Q: How does a helical minibinder cover exposed hydrophobic side chains on a protein's strands while also satisfying the charged and polar loops around them? That is the problem at this site on the YjcQ protein.

The target is: MRVGYSILKEIHNNEFTPEAKDYGLEDHEFIRMVKLLEKKGYLENILIVGDFFSLKQTKLTIKGIHFLAEHSDLDIHYPTSRSERIAWIQEDKRMYSNGAE

The starting binder is: SEEEEEEEEEEEEEENKLFKYIVSILKKAYSIVKKKGKKANKKSKKKLKRLFEKLAEKLLEANVDEIEEIVAEFLKEVSSQ

Folding the sequences together gives this model.
């Protein structure tokens, strides 16, 4: 949830494009997450042609904006720094995890 | 205002139409690069891949009136490979 929320939030803020490294993900894992967000109806205009992938023209749908509003409690500790996102994501695992790694 | 909301919706539709047009161009360009790359050595395949990526980056930054020139340049560069 936190990874998907952060991707939507950063695209909506439109200051810089989120990248796999922001979340400690491999490129294919990041692309899979972005595709899932599109399948859920939160994103549109994701460019994938061959091996070329770009979020430059990507934007939230109305459903995606509502998703951000529904989960705005995640903003409470949302990091201001790109380098802090991995720690913020791992905080969620500790908070909601049953101890599974 | 209501007029401001309607203008934003219309602008999004035009941006989506331009995006779909760019995607259609890139799909055709990818087919061209892939076909030419089947007979190409490793160096030429790498060059063709860079040409495709350059095309995509330029199209994503282009105004509508620049698109034909960008595509023509790409086709010229590919044909020289």
């Amino acid at each position: 949830m936190r990874v998907g929320y952060s991707i939507l939030k950063e695209i909506h803020n439109n200051e810089f494009t989120p990248e796999a490294k922001d979340y400690g993900l491999e490129d294919h894992e990041f692309i899979r997450m972005v595709k899932l967000l599109e399948k859920k109806g939160y994103l549109e205009n994701i460019l994938i042609v061959g091996d070329f992938f770009s979020l430059k023209q990507t934007k939230l749908t109305i459903k995606g904006i509502h998703f951000l509003a529904e989960h705005s409690d995640l903003d409470i500790h949302y990091p201001t720094s790109r380098s802090e996102r991995i720690a913020w994501i791992q905080e969620d695992k500790r908070m909601y995890s049953n101890g599974a790694e | 205002s209501e007029e401001e909301e309607e203008e934003e919706e219309e602008e999004e539709e035009e941006e989506n139409k331009l995006f779909k047009y760019i995607v259609s161009i890139l799909k055709k360009a990818y087919s061209i690069v892939k076909k030419k790359g089947k007979k190409a050595n490793k160096k030429s395949k790498k060059k063709l891949k860079r040409l495709f990526e350059k095309l995509a980056e330029k199209l994503l930054e282009a105004n509508v009136d620049e698109i034909e020139e960008i595509v023509a340049e790409f086709l010229k560069e590919v044909s020289s490979q």

A: It uses two helices. Binder Phe19, Leu26 and Leu60 lie against target Leu47, with other side chains covering target Val49 and Phe52. Binder Glu15 and Glu61 form salt bridges to target Lys59 and Lys56, respectively. All structures and binding effects here are computed, not measured. Each variant makes its swaps in the template, the best binder so far.

Q: Is swapping glutamate 53 to histidine worth it?

A: Probably, yes. A gain in binding is predicted. On the second helix, His53 keeps the contact with target Phe52 and adds a hydrogen bond to target Asp51, which also gains a salt bridge from binder Lys49. Removing a negative charge near that aspartate plausibly helps, although binder Leu60 loses its backbone hydrogen bond to target Gln57. His53 joins the template.

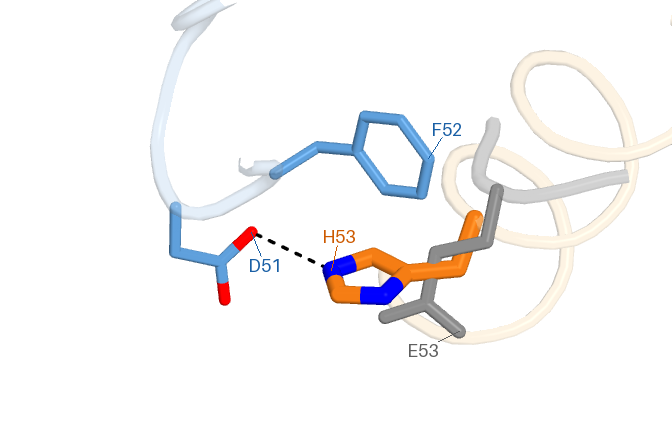
Glutamate 53 to histidine beside target Asp51 and Phe52, with the old side chain gray, the new one orange and target residues blue. Throughout, dashed lines are the polar contacts of just the one model drawn; the text goes by what most predictions agree on, which may be fewer bonds.

Q: Does phenylalanine 19 to asparagine damage the interface?

A: Yes, binding likely suffers. The ring, on the first helix, rests against target Asn45, Leu47 and Gln57. Asparagine hydrogen-bonds to that glutamine but leaves the others, suggesting that a polar bond cannot replace the ring's broad coverage. Phe19 stays.

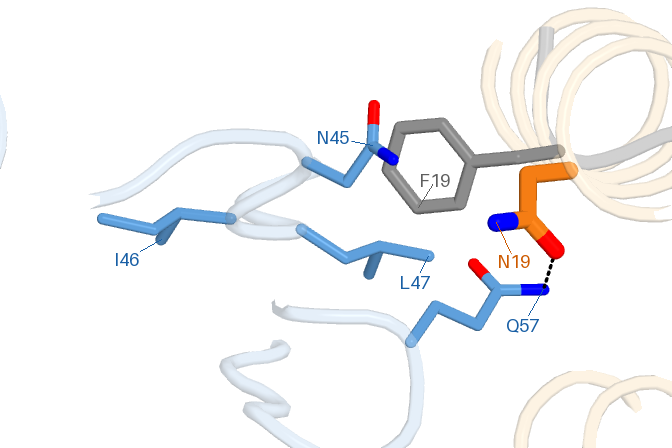
Phenylalanine 19 to asparagine, with target Asn45, Leu47 and Gln57.

Q: Take leucine 26 to alanine, tyrosine 30 to leucine, glutamate 57 to arginine and leucine 60 to tyrosine. Does that strengthen, weaken or preserve binding?

A: Weakens it greatly, by this estimate. Tyr60 hydrogen-bonds to the target backbone but gives up leucine's contact with target Phe52. Ala26 loses target Leu47, Leu30 loses target Gly50, and binder Asn16 loses its hydrogen bond to target Asn45. The new polar bonds apparently cannot compensate, though no single swap is isolated.

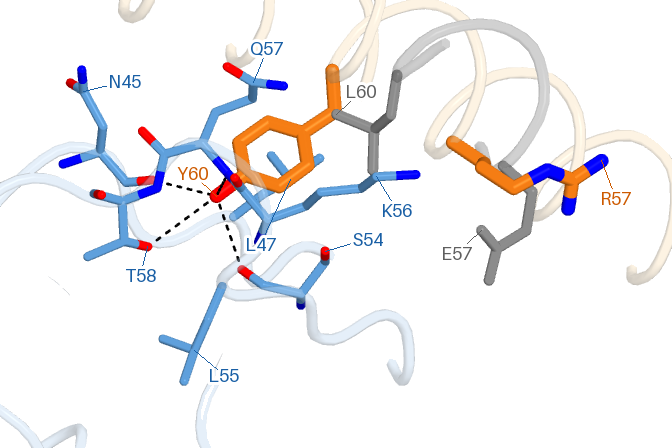
Leucine 60 to tyrosine and glutamate 57 to arginine, with target Leu47, Ser54 and Gln57.

Q: Does tyrosine 30 to histidine push affinity up or down?

A: Neither direction, the prediction suggests. Either ring reaches from the first helix to target Val49 and Gly50, so tyrosine's hydroxyl seems dispensable. The template keeps Tyr30.

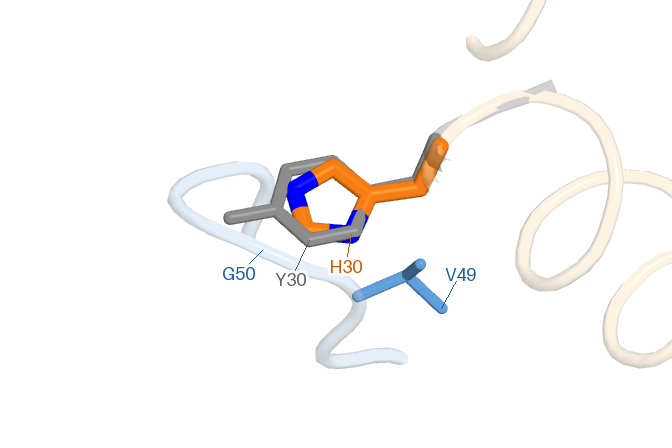
Tyrosine 30 to histidine, with target Val49 and Gly50.

Q: Does affinity improve with asparagine 16 to aspartate, lysine 27 to isoleucine, histidine 53 to leucine and leucine 60 to isoleucine?

A: No, predicted affinity drops sharply, and the binder cannot be placed reliably. In the template, Asn16 hydrogen-bonds to target Asn45 and Lys59, and His53 to target Asp51. A leucine side chain cannot make the latter bond, which may be part of the cost.

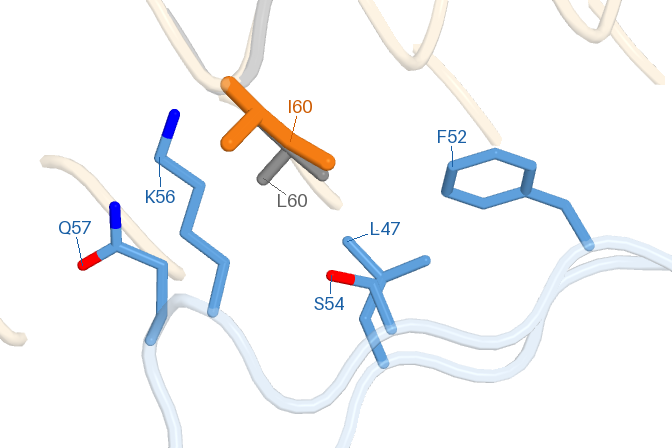
Leucine 60 to isoleucine, overlaid on the earlier pose near target Leu47 and Phe52.

Q: Weaker or stronger: phenylalanine 19 to glutamine, lysine 27 to tryptophan, tyrosine 30 to histidine and leucine 60 to histidine?

A: Much weaker, as modelled, with no trustworthy bound arrangement. Binder Phe19 and Leu60 both cover target Leu47 in the template, so making both polar could strip the interface of its hydrophobic center.

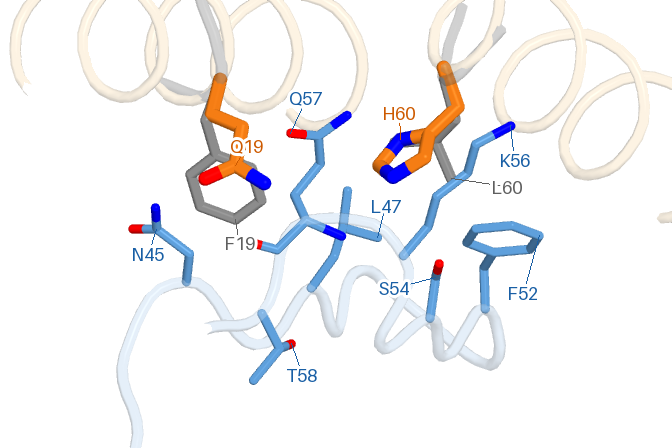
Phenylalanine 19 to glutamine and leucine 60 to histidine, overlaid on the earlier pose near target Leu47, Phe52 and Gln57.

Q: Is it worth combining glutamate 12 to histidine, asparagine 16 to aspartate, leucine 26 to phenylalanine and glutamate 61 to histidine?

A: Probably not; binding is predicted to fall steeply. The swaps remove the charge that pairs with target Lys56 and put a bulkier group where Leu26 meets target Leu47 and Val49. Either might hurt, but the new geometry is too uncertain to tell.

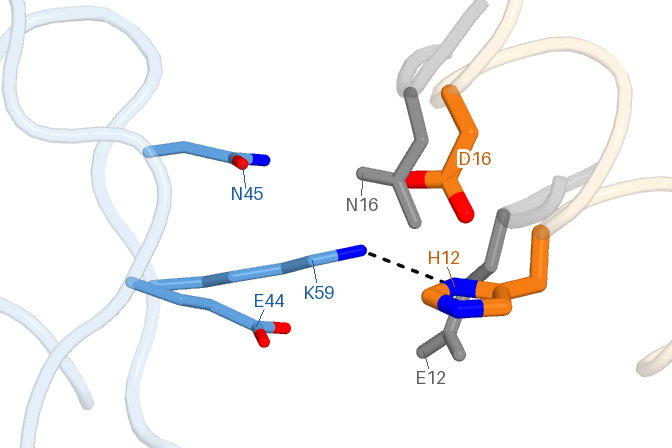
Asparagine 16 to aspartate and glutamate 12 to histidine, with target Glu44, Asn45 and Lys59.

Q: Do leucine 26 to tyrosine and leucine 60 to asparagine harm the interface?

A: Yes, binding likely suffers badly, and no dependable complex emerges. Between them, these leucines cover target Leu47, Val49 and Phe52. Tyrosine may crowd that patch, while the polar asparagine may leave it exposed.

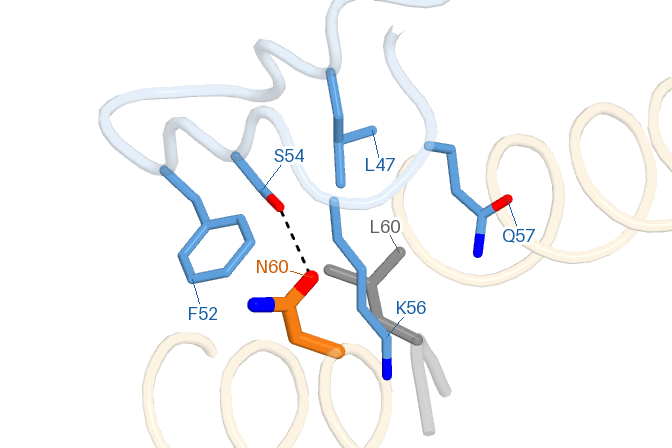
Leucine 60 to asparagine, with target Leu47 and Phe52.

Q: What is your estimate for asparagine 16 to leucine, phenylalanine 52 to leucine, glutamate 57 to leucine and glutamate 61 to lysine?

A: They weaken binding severely, by this estimate, leaving the binder's position unresolved. Lys61 puts a positive charge where glutamate pairs with target Lys56, and the binder's own Phe52 no longer offers a ring to target Val49. Both are plausible costs.

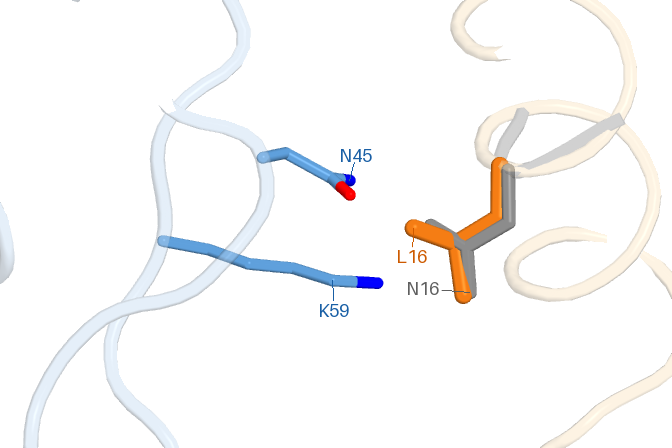
Asparagine 16 to leucine, overlaid on the earlier pose near target Asn45 and Lys59.

Q: Do asparagine 16 to arginine and leucine 26 to alanine move affinity up or down?

A: Up, in the prediction. On the first helix, Arg16 trades hydrogen bonds with target Asn45 and Lys59 for a salt bridge to target Glu44. Ala26 releases target Leu47 but still touches target Val49. Meanwhile, binder Phe19 reaches target Ile46, the Phe52 rings of both chains meet, and binder Leu60 regains its backbone bond to target Gln57. The long cation and a subtle reseating may both contribute, and both swaps enter the template.

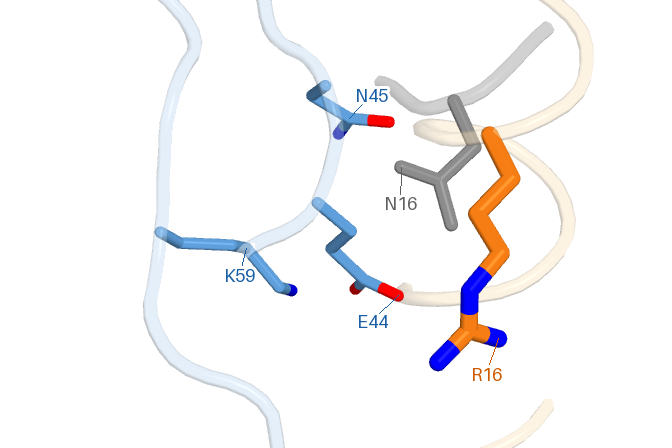
Asparagine 16 to arginine, with target Glu44, Asn45 and Lys59.

Q: Is affinity improved by glutamate 12 to alanine, valine 23 to isoleucine, glutamate 57 to tyrosine and leucine 60 to glutamine?

A: No, computed affinity drops. Ile23 settles against target Leu47, and Tyr57 stays on target Phe52. Gln60, however, leaves both of those residues while hydrogen-bonding to target Ser54. Lost hydrophobic cover is a reasonable suspect.

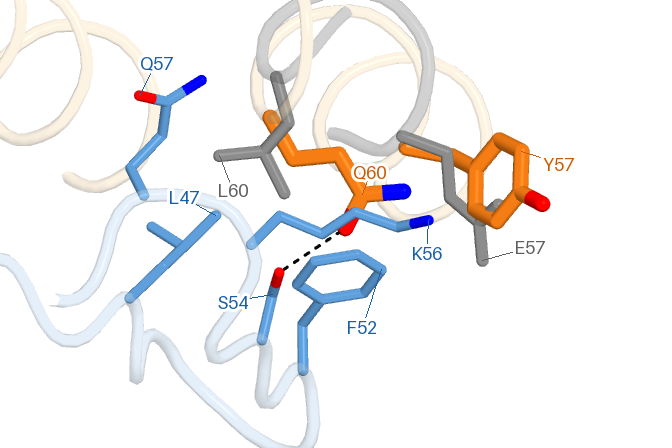
Leucine 60 to glutamine and glutamate 57 to tyrosine, with target Leu47, Phe52 and Ser54.

Q: Weaker or stronger: glutamate 12 to tryptophan, alanine 26 to valine, tyrosine 30 to alanine and glutamate 57 to alanine?

A: Weaker, as predicted. Trp12 finds target Ile62 and Val26 keeps target Val49, but Ala30 and Ala57 only graze target Val49 and Phe52, respectively. The added contact seemingly fails to repay the thinner packing over the strands.

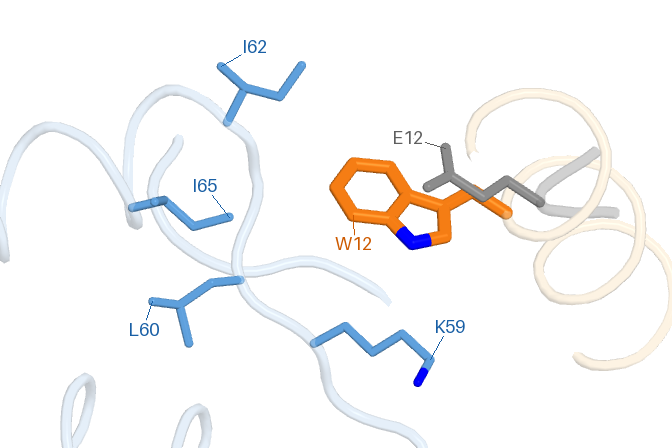
Glutamate 12 to tryptophan, with target Lys59 and Ile62.

Q: Are glutamate 7 to proline and leucine 59 to methionine worth making?

A: Probably not; a large loss of binding is predicted, with no convincing placement. Neither original residue touches the target consistently, so contacts do not explain this. Proline lacks a backbone amide hydrogen and might disrupt the first helix.

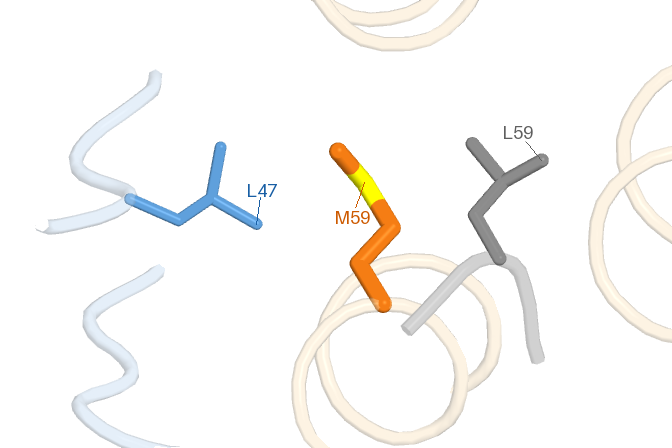
Leucine 59 to methionine, overlaid on the earlier pose with target Leu47.

Q: Is the interface damaged by glutamate 12 to aspartate, lysine 27 to glutamate, lysine 49 to asparagine and phenylalanine 52 to aspartate?

A: Yes, binding likely suffers heavily, and the bound structure is uncertain. Asn49 cannot keep the salt bridge to target Asp51. Asp52 puts a charge where the binder's ring meets target Val49 and Phe52, and burying a carboxylate against nonpolar groups is generally costly.

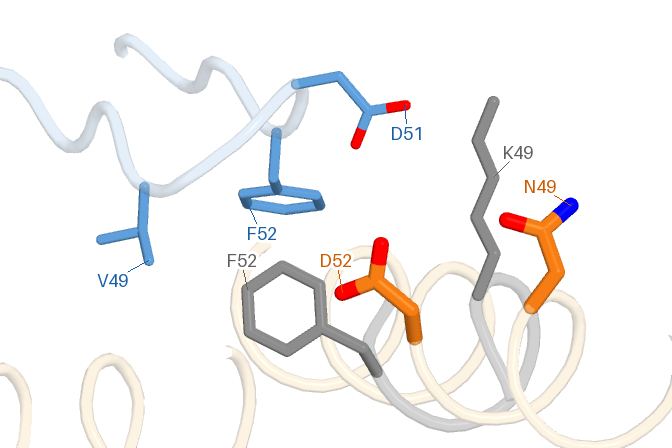
Phenylalanine 52 to aspartate and lysine 49 to asparagine, overlaid on the earlier pose near target Val49, Asp51 and Phe52.

Q: Does phenylalanine 19 to arginine strengthen, weaken or preserve binding?

A: Weakens, by this estimate. Arg19 makes backbone hydrogen bonds with target Asn45 and Lys56, but abandons target Ile46 and Leu47 and sits near the like charge of target Lys59. Binder Glu15 loses its salt bridge to that lysine, and binder Ala26 and Lys27 leave target Val49. As with asparagine, polar bonds seem a poor exchange for the ring.

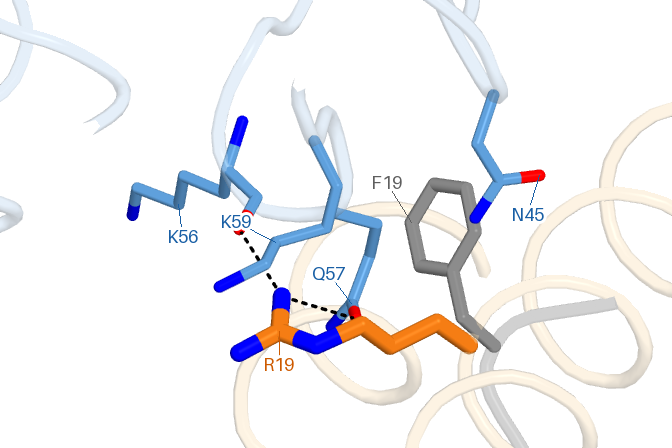
Phenylalanine 19 to arginine, with the old binder overlaid on the new pose near target Asn45, Lys56, Gln57 and Lys59.

Q: Does lysine 27 to asparagine push affinity up or down?

A: Neither way, as computed. Both side chains touch target Val49 from the first helix, so that contact apparently needs no positive charge. The template retains Lys27.

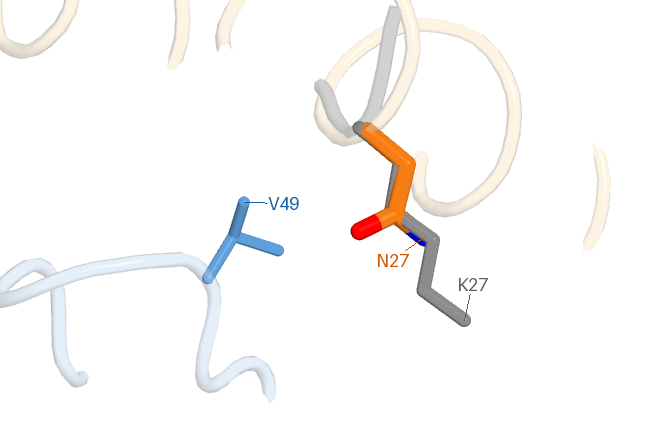
Lysine 27 to asparagine, with target Val49.

Q: Does tyrosine 30 to leucine improve affinity?

A: No, predicted affinity is steady. Leucine loses target Gly50 but still covers target Val49. Together with the histidine result, this suggests that enough bulk to reach the valine matters more than a ring. Tyr30 remains.

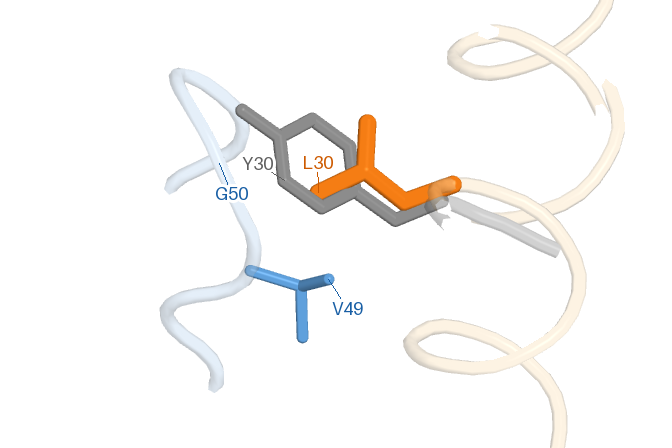
Tyrosine 30 to leucine, with target Val49 and Gly50.

Q: Weaker or stronger: glutamate 12 to alanine, valine 23 to glutamate, lysine 46 to arginine and valine 64 to proline?

A: Stronger, as modelled. Glu23 lies against target Leu47, which valine only brushes, perhaps using the nonpolar stem of its longer side chain. Ala12, Arg46 and Pro64 make no lasting target contact, and binder Ala26 loses target Val49, so contacts explain little of the gain. All four swaps pass into the template.

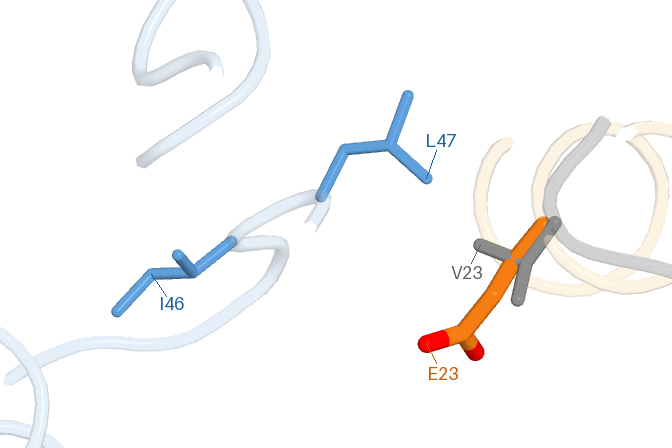
Valine 23 to glutamate, with target Ile46 and Leu47.

Q: Is glutamate 57 to arginine worth it?

A: Not for binding; no change is expected. Either residue leans on target Phe52 from the second helix, suggesting that the side chain's stem matters more than its charge. Glu57 stays.

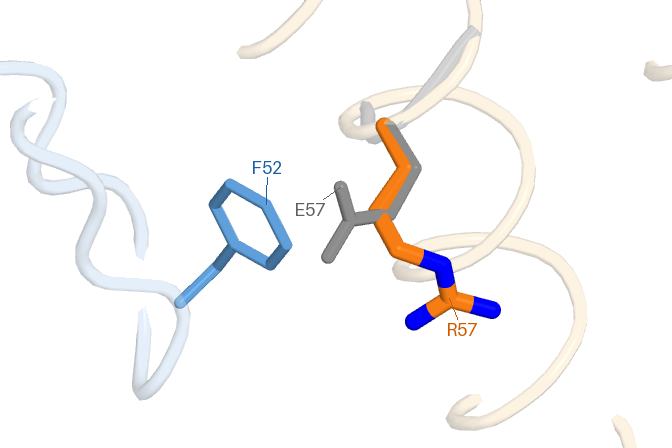
Glutamate 57 to arginine, with target Phe52.

Q: Which design comes out best overall?

A: The template carrying Ala12, Arg16, Glu23, Ala26, Arg46, His53 and Pro64. It is predicted to bind far better than the start, with a confidently modelled interface.

Its sequence is: SEEEEEEEEEEAEEERKLFKYIESIAKKAYSIVKKKGKKANKKSKRKLKRLFHKLAEKLLEANPDEIEEIVAEFLKEVSSQ

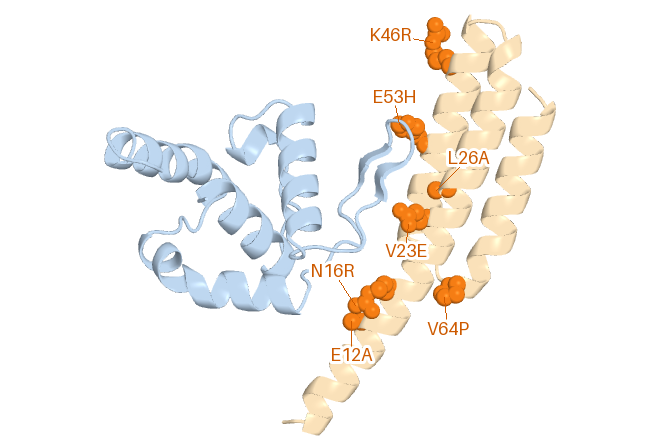
The final complex, with the target pale blue, the binder pale orange and side chains that differ from the start as orange spheres.

Q: What does this target want from a binder?

A: The predictions favor hydrophobic cover over target Leu47, Val49 and Phe52, supplied by binder Phe19, Phe52 and Leu60. The case for Phe19 is clearest, since the other two change only alongside further swaps. Binder position 30 accepts tyrosine, histidine or leucine, position 27 needs no charge, and position 57 takes a long side chain of either charge.

Around that center, they favor complementary partners: binder Arg16 for target Glu44, binder Lys49 and His53 for target Asp51, and binder Glu15 and Glu61 for target Lys59 and Lys56. They disfavor an acid at binder position 53 and, less certainly, alanines at 30 and 57 or proline in the first helix. Above all, they argue against trading central hydrophobic side chains for polar ones, even when new hydrogen bonds form.